Designing a nanobody against a carboxypeptidase regulatory-like domain protein

A methionine lies on a strand of this target, in a site it shares with tyrosines, valines, arginines and a glutamine. The target is a carboxypeptidase regulatory-like domain-containing protein from a Vulcanimicrobiota bacterium, and the binder is a 115-residue nanobody. All structures and outcomes here are computed, not measured.

Target sequence: MKQLAIILALAGTFAVPALAQQQPGGISGTVVDVKTGQPIAHATLYYYRSPYLEHGPNRIMTLETNSKGYFSNITLEPGRYVVMARFPGKVQGCAVDDVMSGEVARVRIEMGHDALMCSGPRVHPALVDPNASADVYRI

Starting nanobody: EVQLVESGGGLVQTGDSLRLSCAASGSTSDIFLWAWFRQAPGKQRELVARVFIPGEINYADFAKVRFTISRDTAKQTVYLQMSSLRPEDTAVYYCAVSTLIGDYWGQGTQVTVSS

Backbone model:
Amino acid sequence: MKQLAIILALAGTFAVPALAQQQPGGISGTVVDVKTGQPIAHATLYYYRSPYLEHGPNRIMTLETNSKGYFSNITLEPGRYVVMARFPGKVQGCAVDDVMSGEVARVRIEMGHDALMCSGPRVHPALVDPNASADVYRI
Amino acid sequence: EVQLVESGGGLVQTGDSLRLSCAASGSTSDIFLWAWFRQAPGKQRELVARVFIPGEINYADFAKVRFTISRDTAKQTVYLQMSSLRPEDTAVYYCAVSTLIGDYWGQGTQVTVSS
Repeated sequence: MKQLAIILALAGTFAVPALAQQQPGGISGTVVDVKTGQPIAHATLYYYRSPYLEHGPNRIMTLETNSKGYFSNITLEPGRYVVMARFPGKVQGCAVDDVMSGEVARVRIEMGHDALMCSGPRVHPALVDPNASADVYRI
Repeated sequence: EVQLVESGGGLVQTGDSLRLSCAASGSTSDIFLWAWFRQAPGKQRELVARVFIPGEINYADFAKVRFTISRDTAKQTVYLQMSSLRPEDTAVYYCAVSTLIGDYWGQGTQVTVSS
């Protein structure tokens, strides 16, 4: 049947998009002590693709930093990730970043902040009311 | 956007217990960290307790024994159970959350502990 170049030309508006095959992405980085800047080996990372819902599809995954304080996972579904680092006797650190198809997001997690903060992209400046108080935007 | 409303503050006596509540509304599925802070007159705001969405909890040293943070995920509410209250605990207590787009604060609830 020769439907078809003619139909696509008359529809004029689209080729039917092939389903794009998303490649996995990754997240990698370091965990450091905020005061000394020294790497933290064997810190536990808890991380997930947002949003996390108790019975939702996204699961909390775990990794450890290596002897140099590095971690990596290159098999992630694209999306926005929360990464939290834990080590006994240290205040938790966190980062938020986007994992893009075929790319590796890089983060630096600082442990030992007393403030309510995570590093990484959170709010685009153009989306924040410039007259809003700092308490609405940050701790 | 998230709105936070604290409740449960008031005037109590030394040794009393008090439970603070913080109800969140709006885009609450993006919250990954819940916290209580306090600010006494003339002092800087200080962390009391925080909980990350996987369940990890931090307490300030002064709170470790006497205070407990907890969450009710069905109600999108975080609690601070305060026991053995002392005059030094007199402060405005603030609820705060971290989300993917920013941090949000409640307006605070006053706790006053008389001797």

Residues are numbered sequentially along each chain, not by an antibody scheme. Each trial alters the template, the best design so far, and only an improvement replaces it.

1. What does D to P at position 103, in CDR3, do? It is predicted to be harmful. D103 forms a salt bridge with target R122, which proline cannot make. That loss may matter, but the variant cannot be placed reliably on the target.

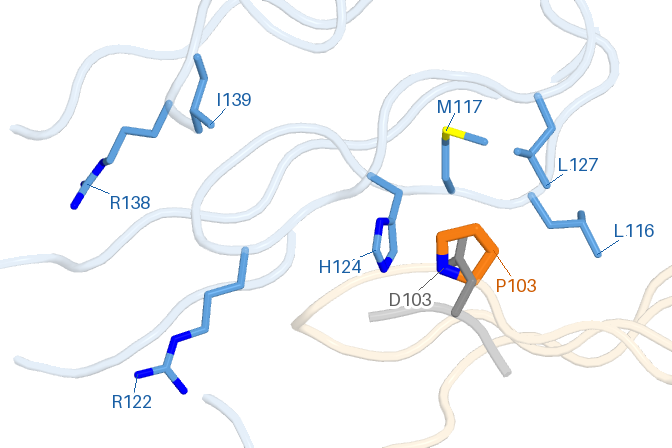
D to P at position 103 near target R122 and L127, with the old side chain gray, the new one orange and target residues blue. In every panel, a dashed line is a polar contact in that particular model; the text follows the consensus of the predictions, so the two can differ.

2. How about S to D at position 29, in CDR1? This is predicted to be harmless but no better, so the template stays. S29 only grazes target P51, Y52 and L53, and where the aspartate would sit is uncertain.

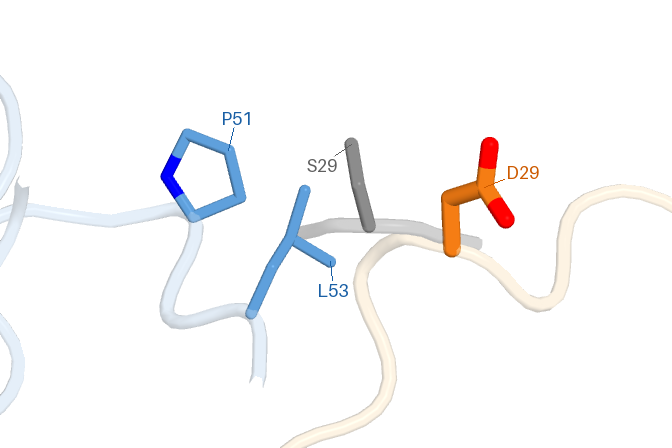
S to D at position 29, with target P51 and L53.

3. Does a ring suit CDR3, with D to F at position 103? The substitution is predicted to be harmful. Like proline, phenylalanine has no charge to offer target R122, although without a dependable model of the complex this explanation is tentative.

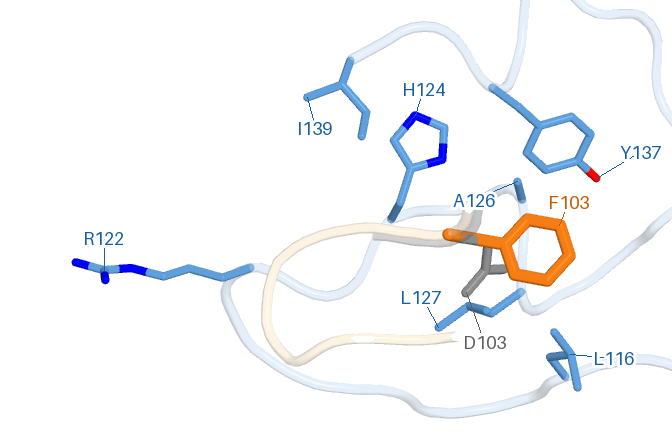
D to F at position 103, with target R122, H124 and L127.

4. What if S to G at position 29 joins I to L at position 101 and Y to F at position 104, both in CDR3? The set is predicted to be harmless, with no gain to carry forward. Position 29 loses its faint contacts, 101 still brushes target R122, and neither ring at 104 engages the target steadily.

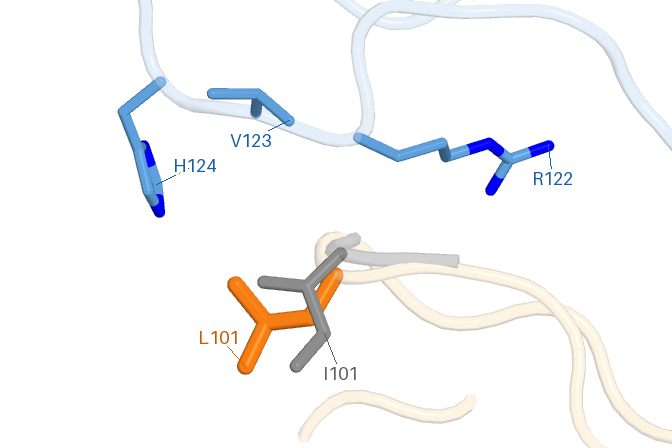
I to L at position 101, with target R122, V123 and H124.

5. What comes of S to D at position 29, R to F at position 50 and I to L at position 101? The predicted effect is harmful, and no clear binding arrangement emerges. R50, in CDR2, hydrogen-bonds to the backbone of target Q92 and A115, as phenylalanine cannot. Since the other two substitutions are tolerated in earlier trials, suspicion falls on position 50.

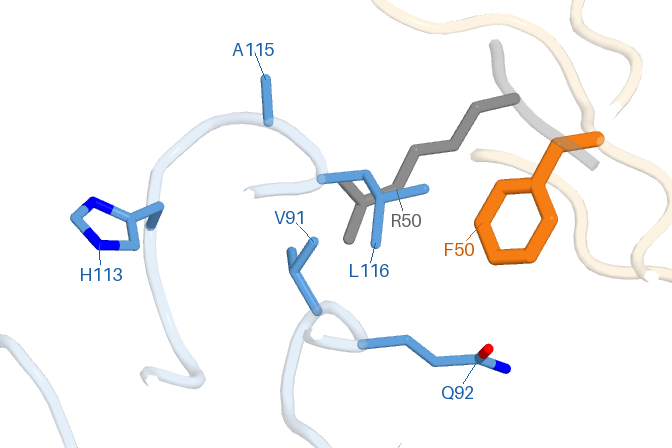
R to F at position 50, with target Q92 and A115.

6. How do P to F at position 54, in CDR2, and I to S at position 101 fare? They are predicted to be helpful, and both enter the template. Proline rests on target I60 and M84, while phenylalanine also reaches Y46, Y47, Y48 and V82. S101 only skims target R122. The binder shifts, moving its L33 from target L116 to M117 and an R50 hydrogen bond from target Q92 to L116. Better cover of the hydrophobic strands probably explains the gain, though neither substitution is tested alone.

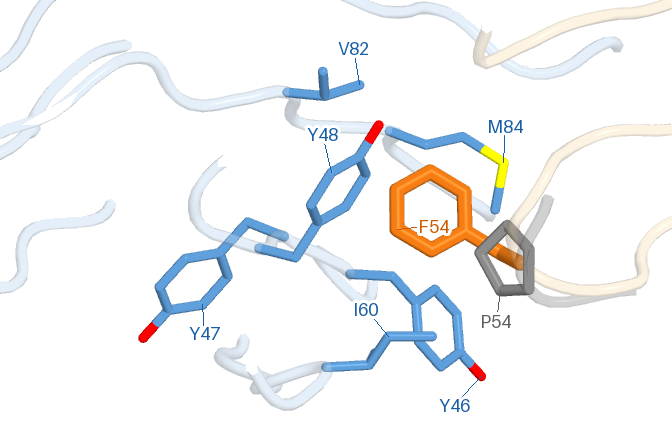
P to F at position 54, with target Y46, Y48, I60 and M84.

7. Should CDR2 trade a charge for a ring, with E to F at position 56? The trade is predicted to be helpful and is kept. Glutamate touches target M84, forms a salt bridge with R86 and hydrogen-bonds to Q92. Phenylalanine lies against target Y46, M84 and R86, and binder R50 regains its bond to the target Q92 backbone. A ring can stack on arginine, and such packing apparently outweighs the lost polar contacts.

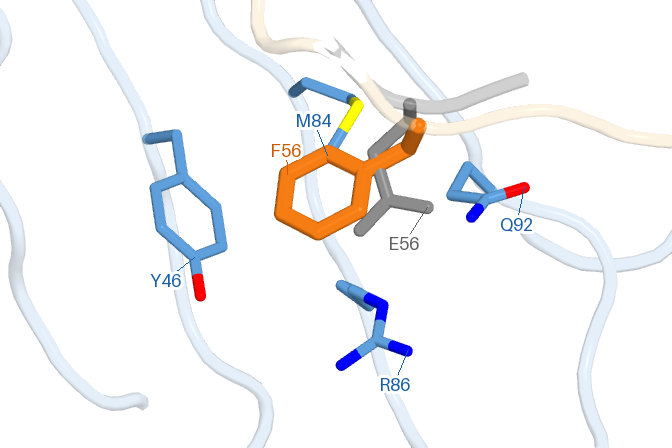
E to F at position 56, with target Y46, M84, R86 and Q92.

8. What about L to F at position 33, F to Y at position 52 and S to N at position 98, one in each CDR? Together they are predicted to be very harmful. L33 and S98 merely graze target M117, whereas F52 sits against target M84 and Q92. A hydroxyl may fit badly there, but the variant has no trustworthy placement to check.

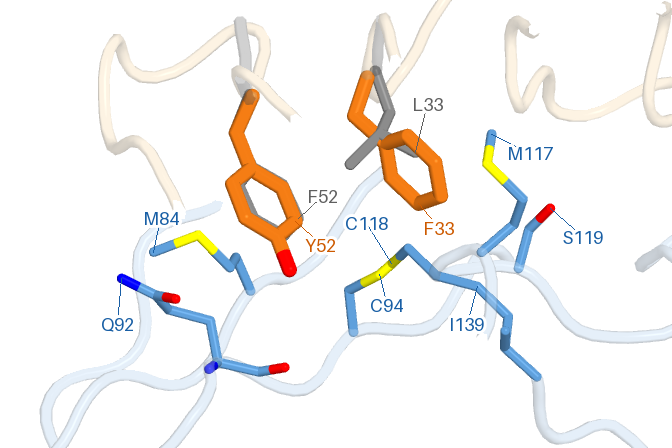
F to Y at position 52 and L to F at position 33, laid onto the earlier design's pose near target M84, Q92 and M117.

9. What follows from L to R at position 33 with D to N at position 103? This pair is predicted to be harmful. Both original residues lightly touch target M117. The variant docks differently, with R33 against target I139 and N103 brushing target L127, so the cost is hard to assign to either.

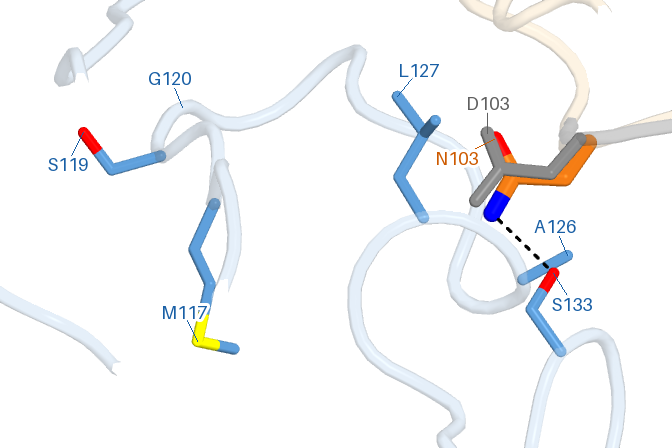
D to N at position 103, with target M117 and L127.

10. What happens with F to W at position 52, L to D at position 100 and D to S at position 103? The trio is predicted to be helpful, giving a new template. The larger W52 keeps target M84 and Q92 and adds C94. In CDR3, D100 gives up leucine's contact with target V96 but hydrogen-bonds to target S50 and, through backbone, to R80. S103 makes a backbone-to-backbone bond with target L127. Each gains something as the binder shifts, so none earns sole credit.

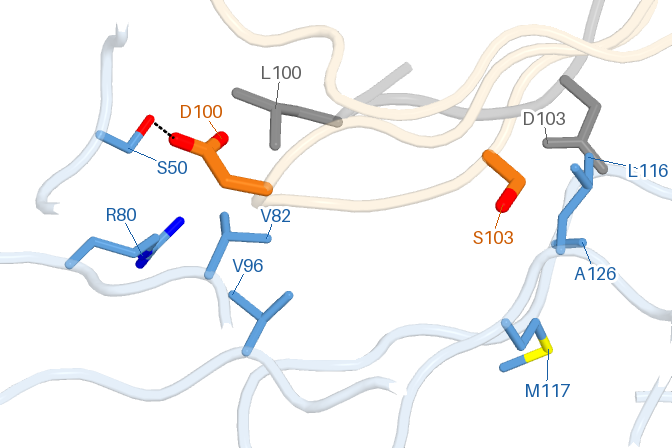
L to D at position 100 and D to S at position 103, with target S50, R80, V96 and M117.

11. How much does N to D at position 58, in CDR2, matter? It is predicted to be very harmful. N58 hydrogen-bonds to target Q92, whereas aspartate rests on target V91, and the shifted binder loses the contact between its F54 and target Y47. The site may need the amide's hydrogen-bond donor, or may disfavor a negative charge here.

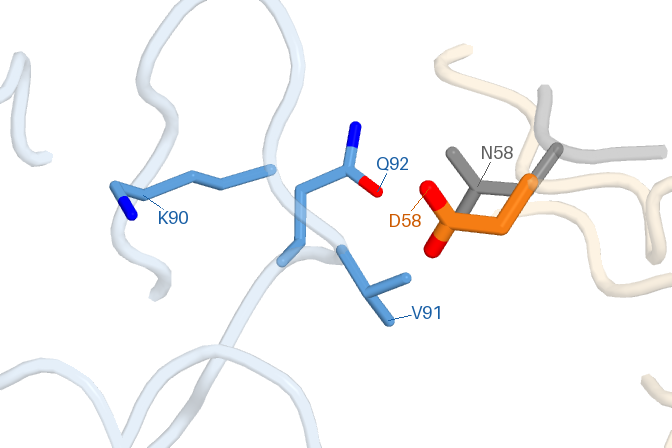
N to D at position 58, with target K90, V91 and Q92.

12. What does a hydroxyl bring, with F to Y at position 54? The prediction is that it is harmful. The ring keeps target Y46, I60 and M84 but loses Y47 and Y48, and binder F56 slips off target Y46 and M84. The polar tip probably stops the ring from seating as well.

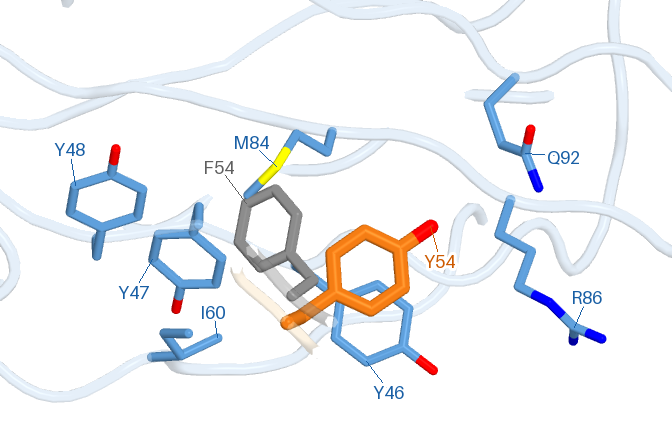
F to Y at position 54, with target Y46, Y47, Y48 and M84.

13. Where do A to G at position 35, I to T at position 53 and S to H at position 103 lead? They are predicted to be severely harmful. G35, in CDR1, loses a light touch on target L116. The smaller, more polar T53, in CDR2, keeps target Y52 but loses Y48. H103 leans on target M117 in place of the backbone bond to L127. Any of these losses could contribute.

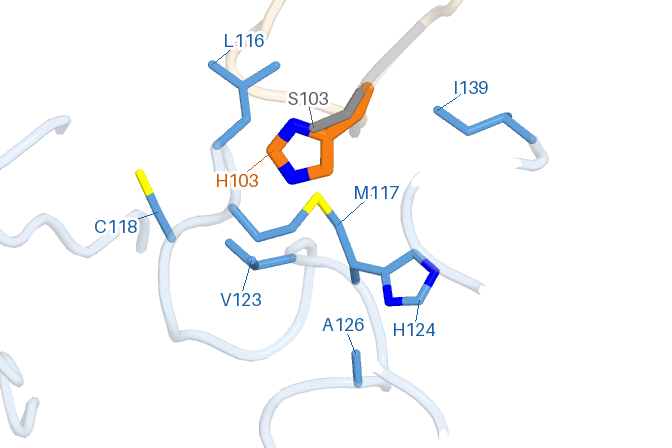
S to H at position 103, with target L116, M117 and C118.

14. And F to Y at position 32, F to V at position 56 and D to N at position 100? The combination is predicted to be very harmful, with no reliable docked structure. In the template, F32 of CDR1 covers nonpolar target V82, V96 and C118, F56 spans target Y46, M84 and R86, and D100 bonds to target S50 and R80. An added hydroxyl, a lost ring and a lost charge are all plausible causes.

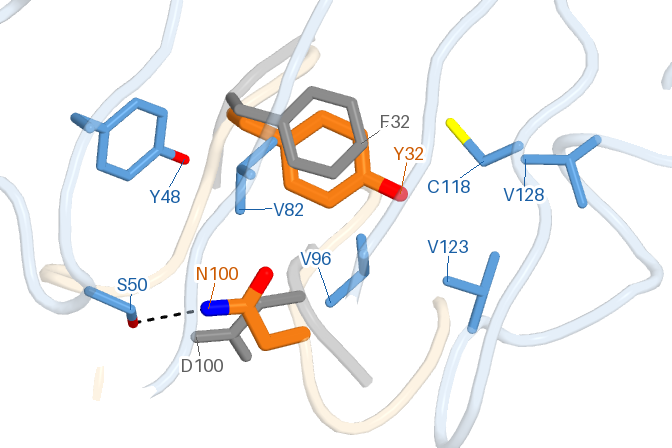
D to N at position 100 and F to Y at position 32, with target S50, V82, V96 and C118.

15. What is the effect of W to Y at position 52 alone? It is predicted to be very harmful. Tyrosine still meets target M84 and Q92 but misses C94, and binder F54 loses target Y47. Tryptophan's broad double ring seems to fill this spot better than a single ring with a polar tip.

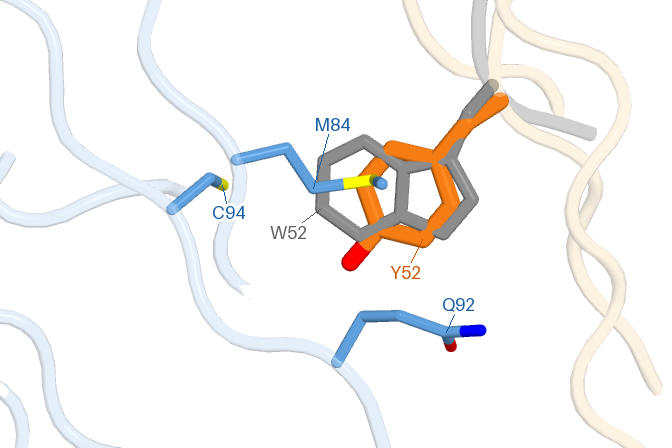
W to Y at position 52, with target M84, Q92 and C94.

16. Can a branched side chain serve, with F to I at position 56? This is predicted to be harmful. The binder shifts, yet isoleucine meets the same target Y46, M84 and R86, so the contacts alone do not explain the result. A flat ring may simply fit them better.

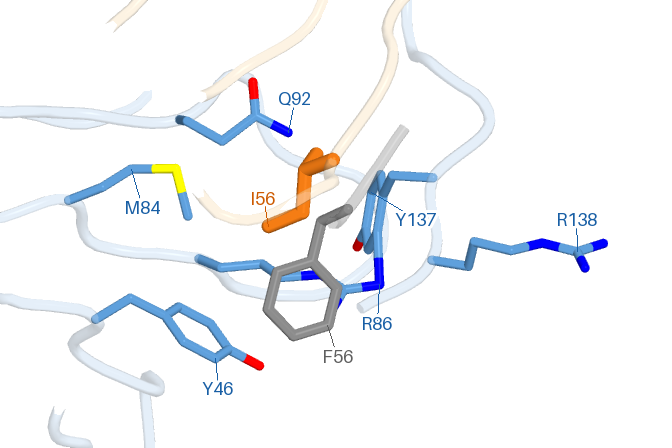
F to I at position 56, with target Y46, M84 and R86.

17. What does D to S at position 30, in CDR1, change? It is predicted to be helpful and joins the template. D30 only skims target P51 and S50, and serine makes no lasting contact. The binder shifts, but no new contact accounts for the gain.

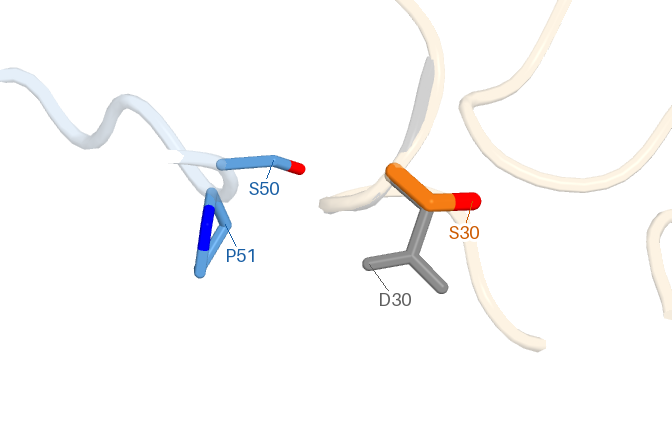
D to S at position 30, with target S50 and P51.

18. How do smaller residues fare, with F to V at position 32, F to L at position 54 and D to G at position 100? They are predicted to be harmful. V32 retains only target V82, L54 reaches only target Y52 and M84, and G100 exchanges the bonds to target S50 and R80 for a backbone bond to C118. The shifted binder gains a salt bridge from its framework R71 to target E54, apparently too little to compensate.

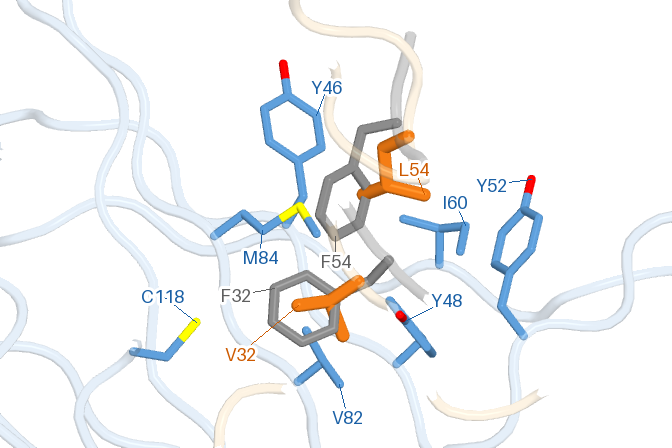
F to L at position 54 and F to V at position 32, with target Y48, Y52, V82 and M84.

The best design is the template from trial 17, predicted to be far better than the start, with a confidently modelled interface. Its substitutions give it S30, W52, F54, F56, D100, S101 and S103.

Final nanobody: EVQLVESGGGLVQTGDSLRLSCAASGSTSSIFLWAWFRQAPGKQRELVARVWIFGFINYADFAKVRFTISRDTAKQTVYLQMSSLRPEDTAVYYCAVSTDSGSYWGQGTQVTVSS

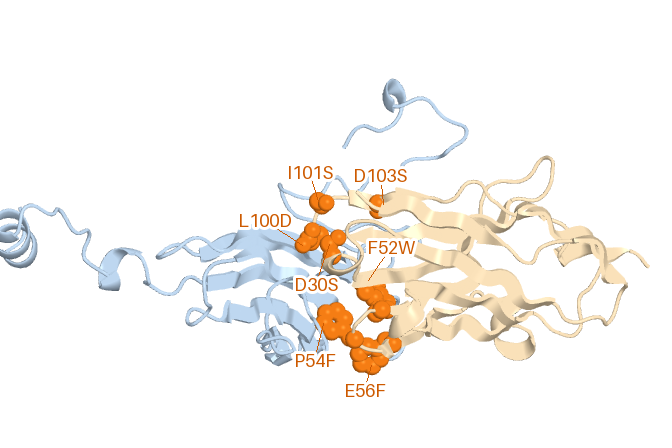
The whole final complex, with the target pale blue, the binder pale orange and side chains that differ from the start as orange spheres.

So what does this target want from a binder? The predictions favor an aromatic CDR2 gathered around target M84: tryptophan at 52 and phenylalanine at 54 and 56. Binder I53 against target Y48 and Y52, and binder F32 over target V82, V96 and C118, extend that hydrophobic surface, while binder L33, F37 and W105 surround target L116.

Among polar contacts, they favor asparagine at 58 for target Q92. The best design also uses R50 for the backbone of target A115, D100 for target S50 and R80, and framework R45 for a salt bridge with target D129, though none of these three is tested alone. The predictions argue against tyrosine at 52 or 54, isoleucine at 56, aspartate at 58, and shrinking positions 32, 54 and 100 together.